# Substitutions in a nanobody designed against a Methanohalobium OB-fold protein

The target is a nucleic acid binding OB-fold protein of the tRNA/helicase type from Methanohalobium, or possibly one domain of it.

Target sequence: MAFSLALISYSLFSIDDESGYVVGNVTAVNEKGDKFAVTIEDAEGYYEDEIGNQAGFGVENFTIVETEIVMGKKLKVTYTEIDGKVSAIRIEKYGN

Starting nanobody (VHH), numbered sequentially rather than by an antibody scheme: QVQLVESGGGLVQPGGSLRLSCAASGFTISSYRMGWYRQAPGKQRELVARFRGSGRINYADSVKGRFTISGDNAKNTVYLQMNSLKPEDTAVYYCNARSRNPDSLFSFEVYWGQGTQVTVSS

Co-folded model of the target and the binder:
């Protein structure tokens, strides 16, 4: 039985899914604006061994977007993985 | 074909010990982030123990000091040594493997075993 999205969204902050953060500059944004990638400069969680590689995130209805997602901007992305899908929980400007 | 097979579950008295095994096939465990989760009836699945990068290990607070996760690359098997078992540890225990999906930046490859039952009761 697949989990309902509503129940899964309330558990996004539990430790039963992979979560963490990534800091990096935006290197791609899709035309719809609901997917983007960064080059990993700093990370906690799965990506902490992935400095210099790319990380991609989905922007979902539950994502807290605190800054624009544009090419070259350095962001802090708090993320989670649900059933294989990697989604942003919160997107912040990194630094001032 | 990727497969994770858990074994070693059973009925044990409080204070007892069990060792769970997770035999992996179709991939090399050193290439994945391996972990153990558990699910008691009526509850959400929760993390028990997992490897993070560079050999770091996360344990749930409720099992720290009692449970130990380890791996044997030669046998392609991950273990969970469970000591000082309590009735609250009663659950189905699942092995999990997680890695980057080579075909998509937006997903992980995630595999789950079928689970093994652990029952702690007098």
């Amino acid at each position: 039985m697949a989990f309902s999205l509503a129940l899964i969204s309330y558990s996004l902050f539990s430790i039963d899914d992979e979560s963490g953060y990534v800091v990096g500059n935006v290197t791609a944004v899709n035309e719809k604006g609901d997917k983007f990638a960064v080059t990993i400069e700093d990370a906690e969680g799965y990506y902490e061994d992935e400095i210099g590689n790319q990380a991609g995130f989905g922007v979902e209805n539950f994502t807290i977007v605190e800054t624009e997602i544009v090419m070259g901007k350095k962001l802090k992305v708090t993320y989670t993985e649900i059933d294989g899908k990697v989604s942003a929980i919160r997107i912040e400007k990194y630094g001032n | 074909q990727v497969q994770l097979v858990e074994s070693g579950g059973g009925l044990v008295q409080p204070g007892g010990s069990l060792r769970l095994s997770c035999a992996a096939s179709g991939f090399t465990i050193s290439s994945y982030r391996m972990g153990w989760y558990r699910q008691a009836p009526g509850k959400q699945r929760e993390l028990v123990a997992r490897f993070r990068g560079s050999g770091r290990i996360n344990y749930a607070d409720s099992v720290k000091g009692r449970f130990t996760i380890s791996g044997d690359n030669a046998k392609n098997t991950v273990y969970l040594q469970m000591n000082s078992l309590k009735p609250e540890d009663t659950a189905v225990y699942y092995c999990n493997a997680r890695s980057r999906n080579p075909d998509s930046l937006f997903s992980f490859e995630v595999y789950w075993g079928q689970g093994t039952q652990v029952t702690v009761s007098s």

All structures and binding effects described here are computed, not measured.

## Design 1: R98Y

On a first look, R98Y is predicted to help binding. In the starting binder, R98 of CDR3 rests against target E18 and forms a salt bridge with target E81. The tyrosine gives up both and lies against target Y46.

The binder also shifts. In CDR2, R50 gains a salt bridge to target E48, while R52 gains one to target D49 and a hydrogen bond to the E48 backbone. Binder R33 loses its contacts with target Y46, and binder S54 loses its backbone hydrogen bond to D49. The benefit may come from aromatic packing, the reseating of CDR2, or both. This design becomes the current lead.

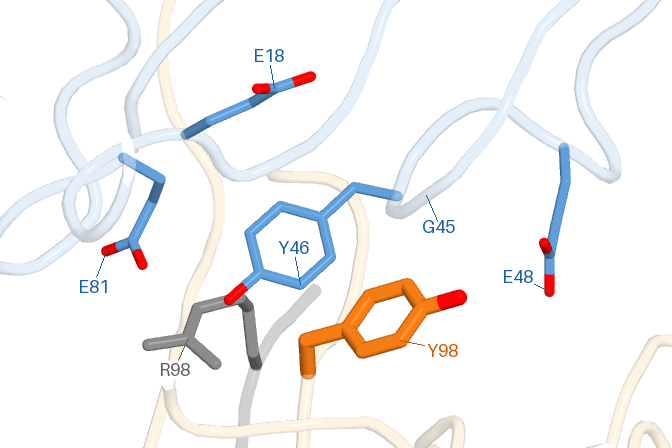
R98Y near target E18, Y46, E48 and E81, with the old side chain in gray, the new one in orange and target residues in blue. Each close-up shows one of several predicted models, with close polar atoms joined by dashes; the text goes by what most predictions agree on, which may be fewer bonds.

## Design 2: L105G

Introduced into the current lead, L105G severely impairs predicted binding. In the lead, L105 of CDR3 leans on target Q54 and makes a backbone-to-backbone hydrogen bond with target G56, both strand residues. The variant cannot be placed reliably on the target. Glycine can in principle make the same hydrogen bond, so lost side-chain packing or a more flexible loop is the likelier cause. Leucine stays.

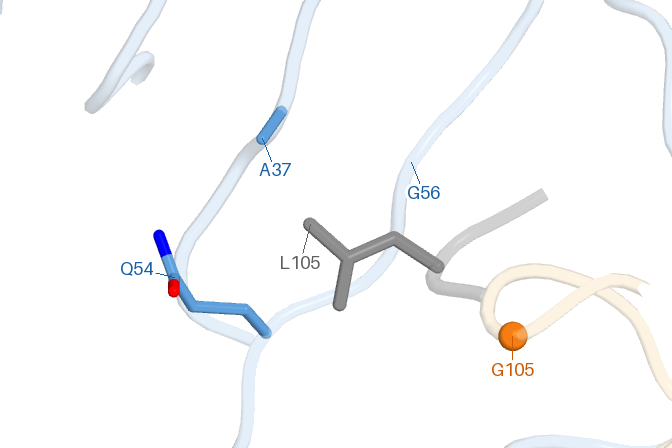
L105G, with the variant laid onto the earlier design's pose beside target A37, Q54 and G56.

## Design 3: R33K

With R33K, computed affinity for the target is roughly maintained. R33 of CDR1 forms a salt bridge with D49 in a target loop. Lysine preserves the bridge and adds some packing against the same aspartate, suggesting that either positive side chain can serve here. With no clear gain, the substitution is not carried forward.

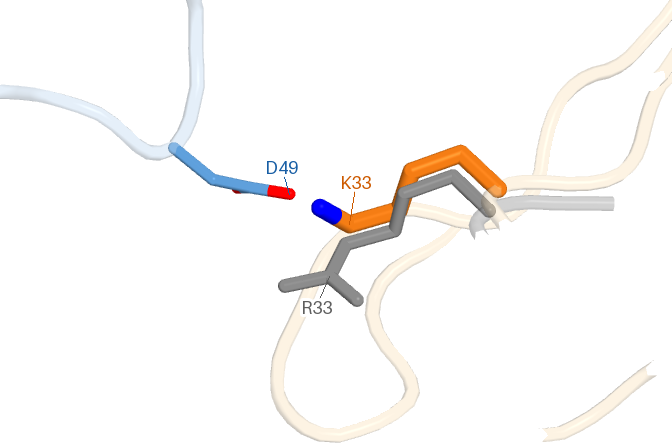
R33K next to target D49.

## Design 4: F108N

Given F108N, affinity for the target is expected to fall sharply. In the current lead, the F108 ring of CDR3 nestles against target Y46, Y47 and V86, and its backbone hydrogen-bonds to that of target G84. No dependable binding arrangement emerges for the variant. A small polar amide is probably a poor partner for this aromatic and aliphatic patch, where it would shed water while offering little nonpolar surface. The lead is unchanged.

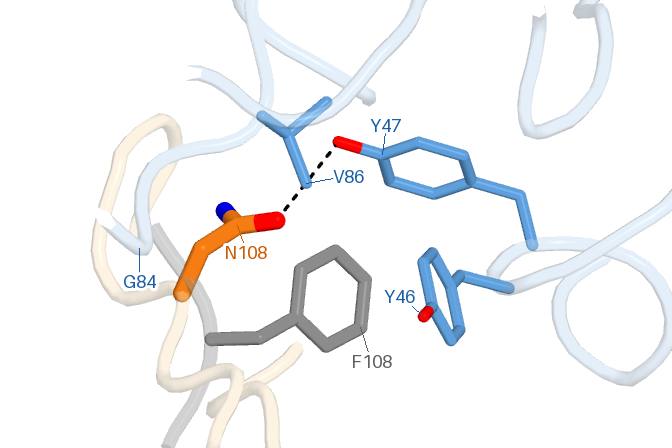
F108N among target Y46, Y47, G84 and V86.

## Design 5: R50M + Y98R

For R50M + Y98R, the predicted direction of binding is downward. Methionine at binder position 50 cannot keep the salt bridge to target E48 and only grazes target D17 and E18. The restored R98 pairs with target D17 and E81 and lies against E18 and Y46.

As the binder shifts, its R33 trades target D49 for Y46, and its framework Y37 gains a hydrogen bond to the target D17 backbone. Binder R52 and N58 lose hydrogen bonds to E48. Weaker engagement of E48 may outweigh the new salt bridges, although the two substitutions cannot be judged separately here. Neither is kept.

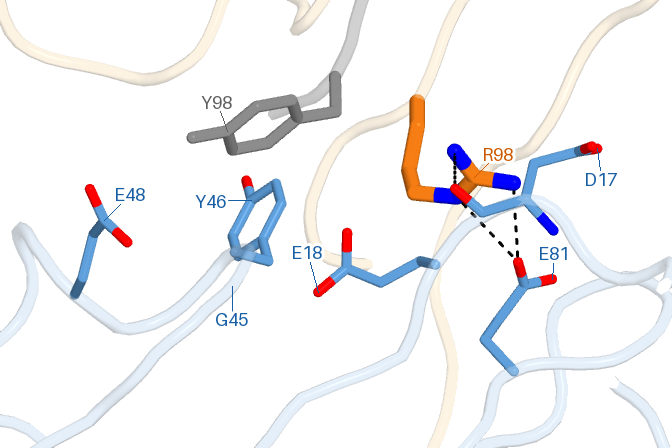
Y98R with target D17, E18, Y46, E48 and E81.

## Design 6: L105S

The L105S form of the binder is predicted to hold the target far less tightly. Serine replaces the CDR3 leucine that sits against target Q54 and bonds through its backbone to target G56, and the resulting complex is too uncertain to assign contacts. Serine is less flexible than glycine yet also fares badly, which points to a need for leucine's nonpolar bulk. The current lead retains L105.

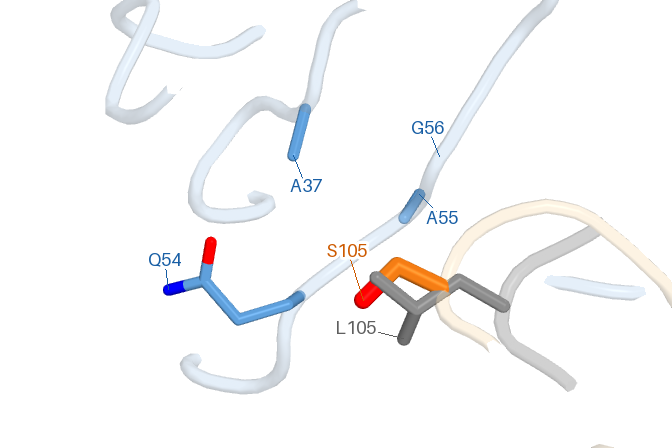
L105S beside target A37, Q54, A55 and G56.

## Design 7: R33F + V110A

In the model, R33F + V110A appears to hurt binding. In the current lead, binder R33 pairs with target D49, and V110 of CDR3 contacts target Y46 and E81. The variant docks differently, with F33 against target Y46 and Y47 and A110 only brushing target G84. The missing charge, the smaller CDR3 side chain or the ring's attraction to the tyrosines could each drive this rearrangement. The pair is dropped.

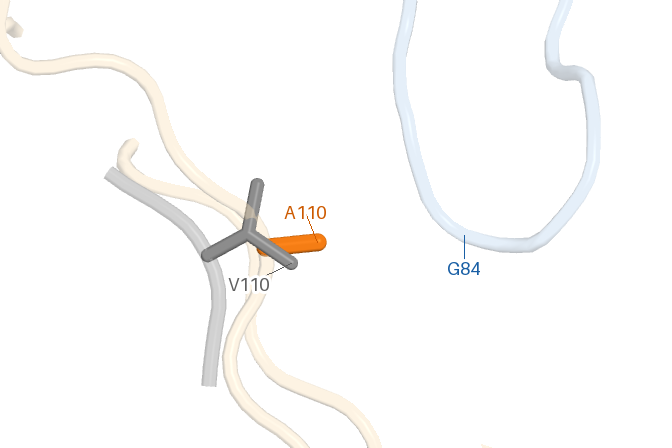
V110A near target G84, with the old binder laid onto the new pose.

## Design 8: R50K

Swapped into the current lead, R50K boosts predicted binding. Like the arginine, lysine at this CDR2 position forms a salt bridge with target E48, and it adds a hydrogen bond to the backbone of target G45. Its compact ammonium group may fit this part of the target loop better than the broad, flat guanidinium group does. The design, carrying R50K + R98Y, becomes the current lead.

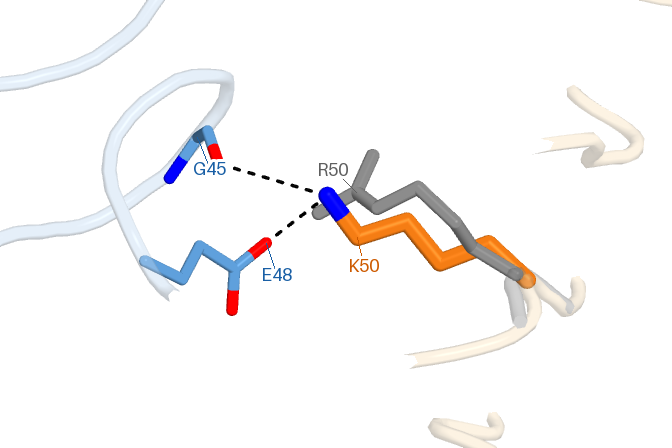
R50K with target G45 and E48.

## Design 9: R100Y

With R100Y, modelled affinity for the target worsens. R100 of CDR3 lies along target Y47 and E50, forms a salt bridge with E50 and hydrogen-bonds to the backbone of target Q54. Tyrosine retains the packing and the hydrogen bond and also reaches target N53, but cannot supply the charge. Elsewhere, binder V110 gains contact with target G84, while the hydrogen bonds from binder K50 to target G45 and from binder N58 to target E48 disappear. In this setting, the added packing apparently does not cover the losses, and the lead stands.

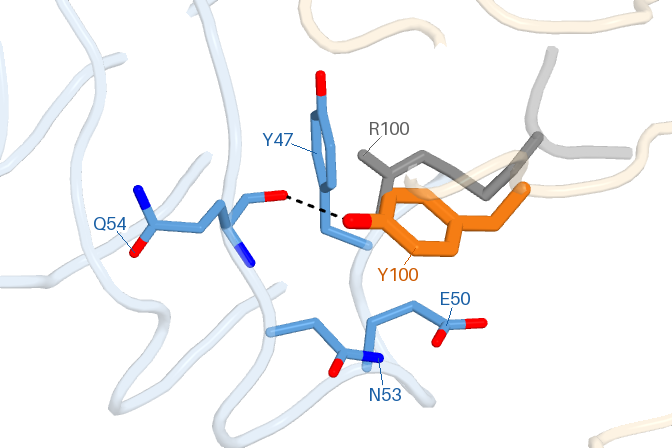
R100Y among target Y47, E50, N53 and Q54.

## Design 10: R52H

If R52H is introduced, affinity is expected to decrease. R52 of CDR2 forms salt bridges with target E48 and D49, lies against E48 and hydrogen-bonds to its backbone. Histidine keeps contact with E48 and offers a hydrogen bond to D49, without either salt bridge. Its short, rigid ring may follow the contour of these two loop residues less well. The substitution is set aside.

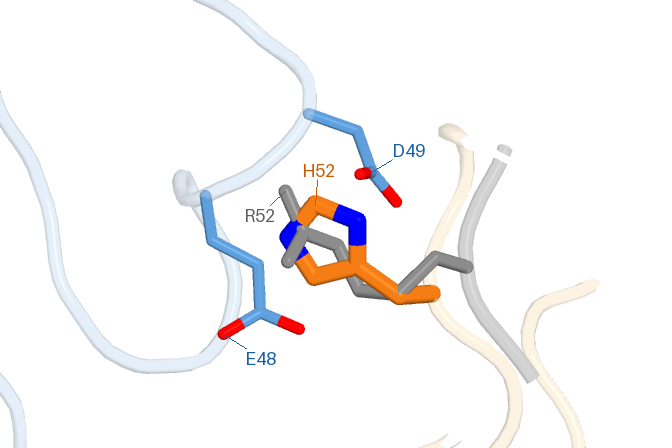
R52H beside target E48 and D49.

## Design 11: Y98F

For Y98F, predicted binding moves downward. Phenylalanine at this CDR3 position meets target Y46 as tyrosine does, but binder K50 and N58 lose their hydrogen bonds to target G45 and E48, respectively. The deleted hydroxyl has no identified hydrogen bond to the target, so the direct contacts do not explain the preference. The current lead keeps Y98.

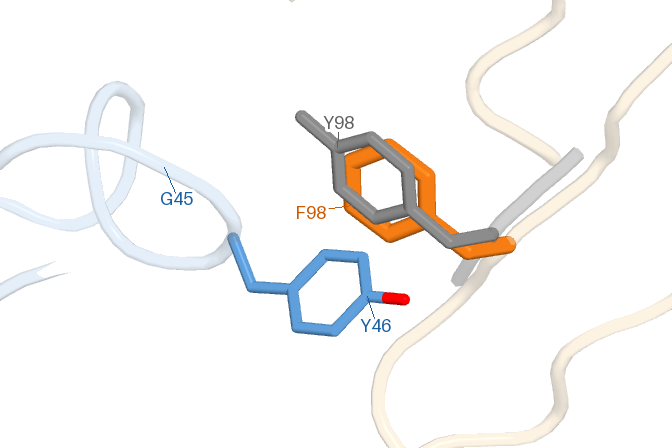
Y98F near target G45 and Y46.

## Design 12: R52L

The R52L form of the binder is predicted to grip the target about as tightly as the current lead. Leucine forfeits arginine's salt bridges and hydrogen bond, yet packs against both target E48 and D49, and binder K50 gains packing on E48. Charge at position 52 therefore seems dispensable if the side chain fits closely against both residues. Exposed salt bridges often yield little net energy because water solvates the separated charges well. Lacking an advantage, leucine is not adopted.

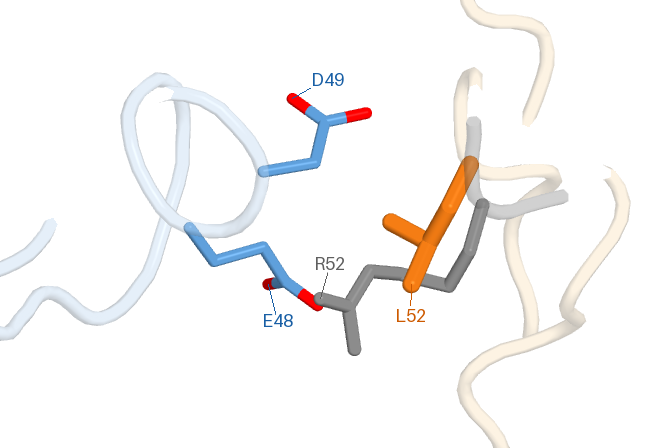
R52L next to target E48 and D49.

## Design 13: R52K + S107Q

R52K + S107Q seems, by computation, to hurt binding. Lysine conserves the charge at binder position 52 but makes only glancing contact with target E48 and D49, and binder N58 loses its hydrogen bond to E48. In CDR3, S107 skims target G84, K85 and V86, whereas glutamine settles against G84. Looser CDR2 contact is a plausible cause, but an effect of glutamine cannot be excluded. Neither substitution is carried forward.

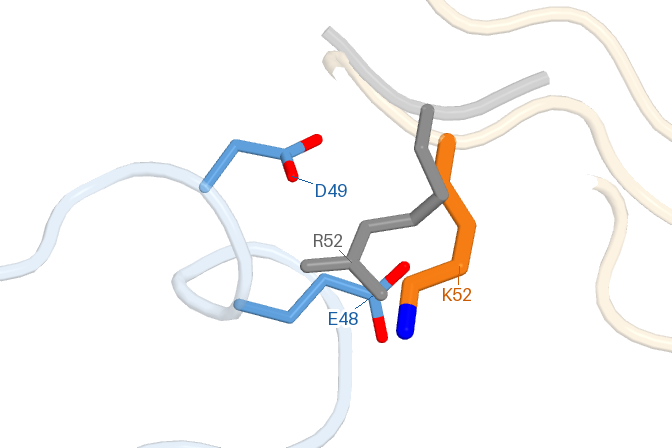
R52K with target E48 and D49.

## Design 14: R52T

Placed in the current lead, R52T impairs modelled binding. Threonine still touches target E48 but loses arginine's polar interactions and all contact with target D49. This short, branched side chain probably cannot span the pair as arginine and leucine do, leaving nothing to replace the lost interactions. The binder keeps R52.

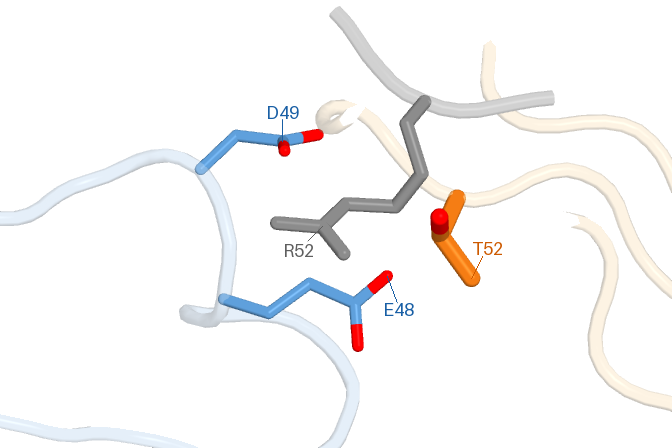
R52T alongside target E48 and D49.

## Design 15: Y98V + S107H

With Y98V + S107H, predicted affinity is reduced. In CDR3, valine contacts target E18 as well as Y46, and histidine packs against target G84 and K85, which serine scarcely reaches. The binder shifts, so that its R33 leaves target D49 for Y46 and E50, and its K50 and N58 lose their hydrogen bonds to target G45 and E48. The result fits a preference for tyrosine at position 98, though neither substitution is tested alone. Both are discarded.

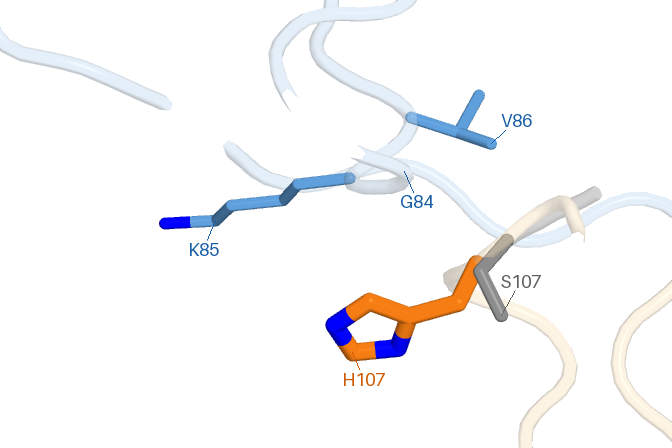
S107H near target G84, K85 and V86.

## Design 16: N58L + R100V

Given N58L + R100V, affinity is expected to drop steeply. In the current lead, N58 of CDR2 hydrogen-bonds to target E48, and R100 of CDR3 engages target Y47, E50 and Q54. Neither replacement has a polar side chain, and valine has much less reach than arginine. The variant finds no trustworthy position on the target, so the damage cannot be traced to particular contacts or to either substitution. The lead is retained.

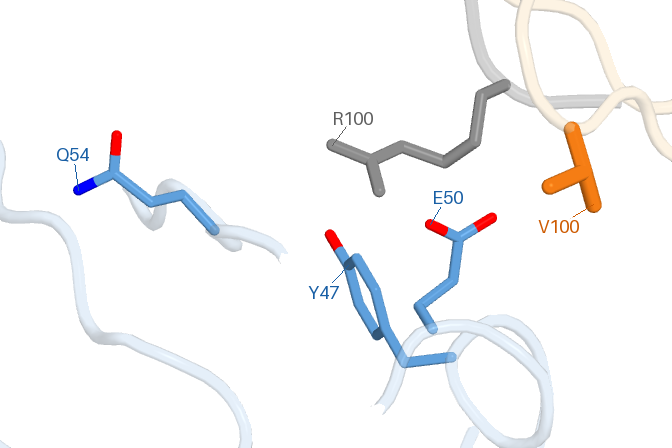
R100V, with the variant laid onto the earlier design's pose beside target Y47, E50 and Q54.

## Design 17: L105G

For L105G, now in the lead that carries K50, the predicted trend in binding is downward. Glycine makes no lasting contact, giving up both the packing on target Q54 and the backbone bond to target G56. The binder shifts: its F106 leaves target K35 and meets Q54, its F108 reaches target E50, and its V110 meets target G84. Binder K50 and N58 also lose hydrogen bonds. The neighbors' new contacts apparently cannot replace leucine's anchoring role, and glycine is again rejected.

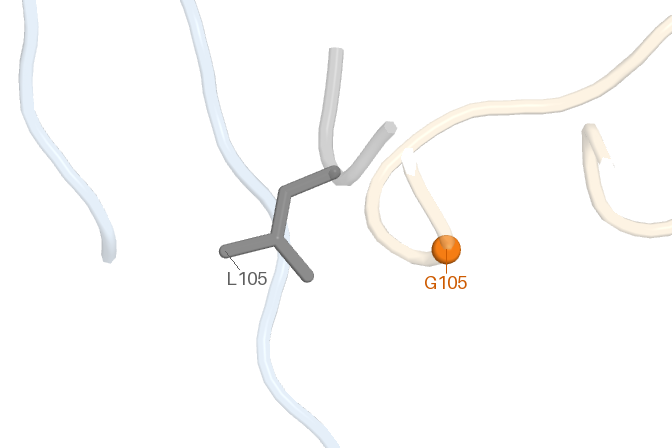
L105G, with the old binder laid onto the new pose and no target residue close enough to be drawn.

## Design 18: R100Y + F108I

The R100Y + F108I form of the binder is predicted to grip the target more tightly. Binder Y100 again contacts target Y47, E50 and N53 and bonds to the Q54 backbone, without the salt bridge to E50. Binder I108 covers target Y46, Y47 and V86 as phenylalanine does, but the backbone hydrogen bond with target G84 passes from binder position 108 to V110. Binder L105 moves its packing from target Q54 to K35 and G56. The hydrogen bonds from binder K50 to target G45 and binder N58 to target E48 are lost, so neither appears essential.

Because R100Y alone is unfavorable in the same lead, F108I makes the difference when Y100 is present, perhaps by letting CDR3 settle more closely against the target strands. Whether it would help alone is unknown. Both substitutions are kept.

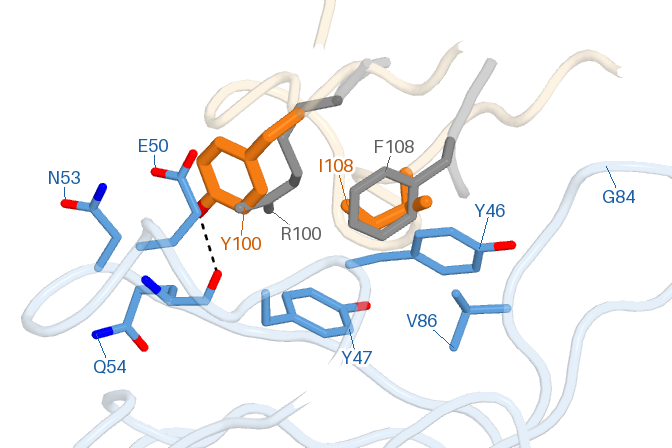
R100Y + F108I among target Y46, Y47, E50, N53, Q54, G84 and V86.

## Final design: R50K + R98Y + R100Y + F108I

Design 18 is the best overall. It is predicted to bind far better than the starting nanobody, and its interface is modelled with confidence.

Final sequence: QVQLVESGGGLVQPGGSLRLSCAASGFTISSYRMGWYRQAPGKQRELVAKFRGSGRINYADSVKGRFTISGDNAKNTVYLQMNSLKPEDTAVYYCNAYSYNPDSLFSIEVYWGQGTQVTVSS

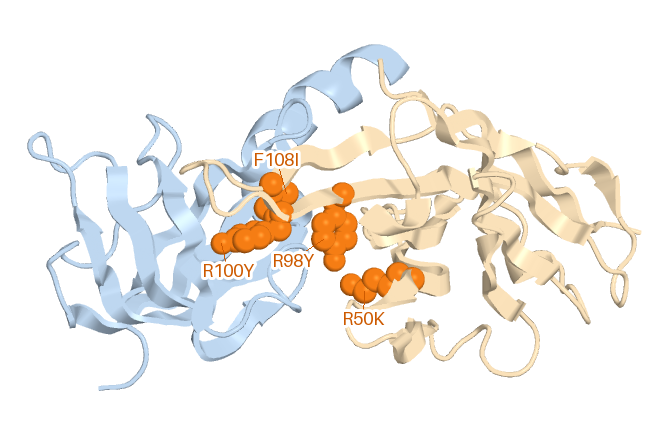
The whole final complex, with the target in pale blue, the binder in pale orange and side chains that differ from the start as orange spheres.

## What the predictions favor against this target

The predictions favor a CDR3 rich in aromatic and aliphatic side chains. Tyrosine is preferred at binder position 98, against target Y46, and even phenylalanine falls short. Position 108 needs a hydrophobic side chain for target Y46, Y47 and V86, and tyrosine at position 100 is favored together with I108 but not with F108. Binder L105 and F106 cover the target strands around K35, G56 and F57, while the backbones of L105 and V110 hydrogen-bond to target G56 and G84.

Opposite the target's acidic E48 and D49, the predictions favor lysine at binder position 50 and accept arginine or lysine at position 33. At position 52, close fit appears to matter more than charge, with arginine and leucine performing alike.

They disfavor glycine or serine at binder position 105, asparagine at 108, and histidine or threonine at 52. The paired substitutions that put a nonpolar residue at position 33, 50 or 58 also lower predicted binding, although their partner substitutions may share the blame.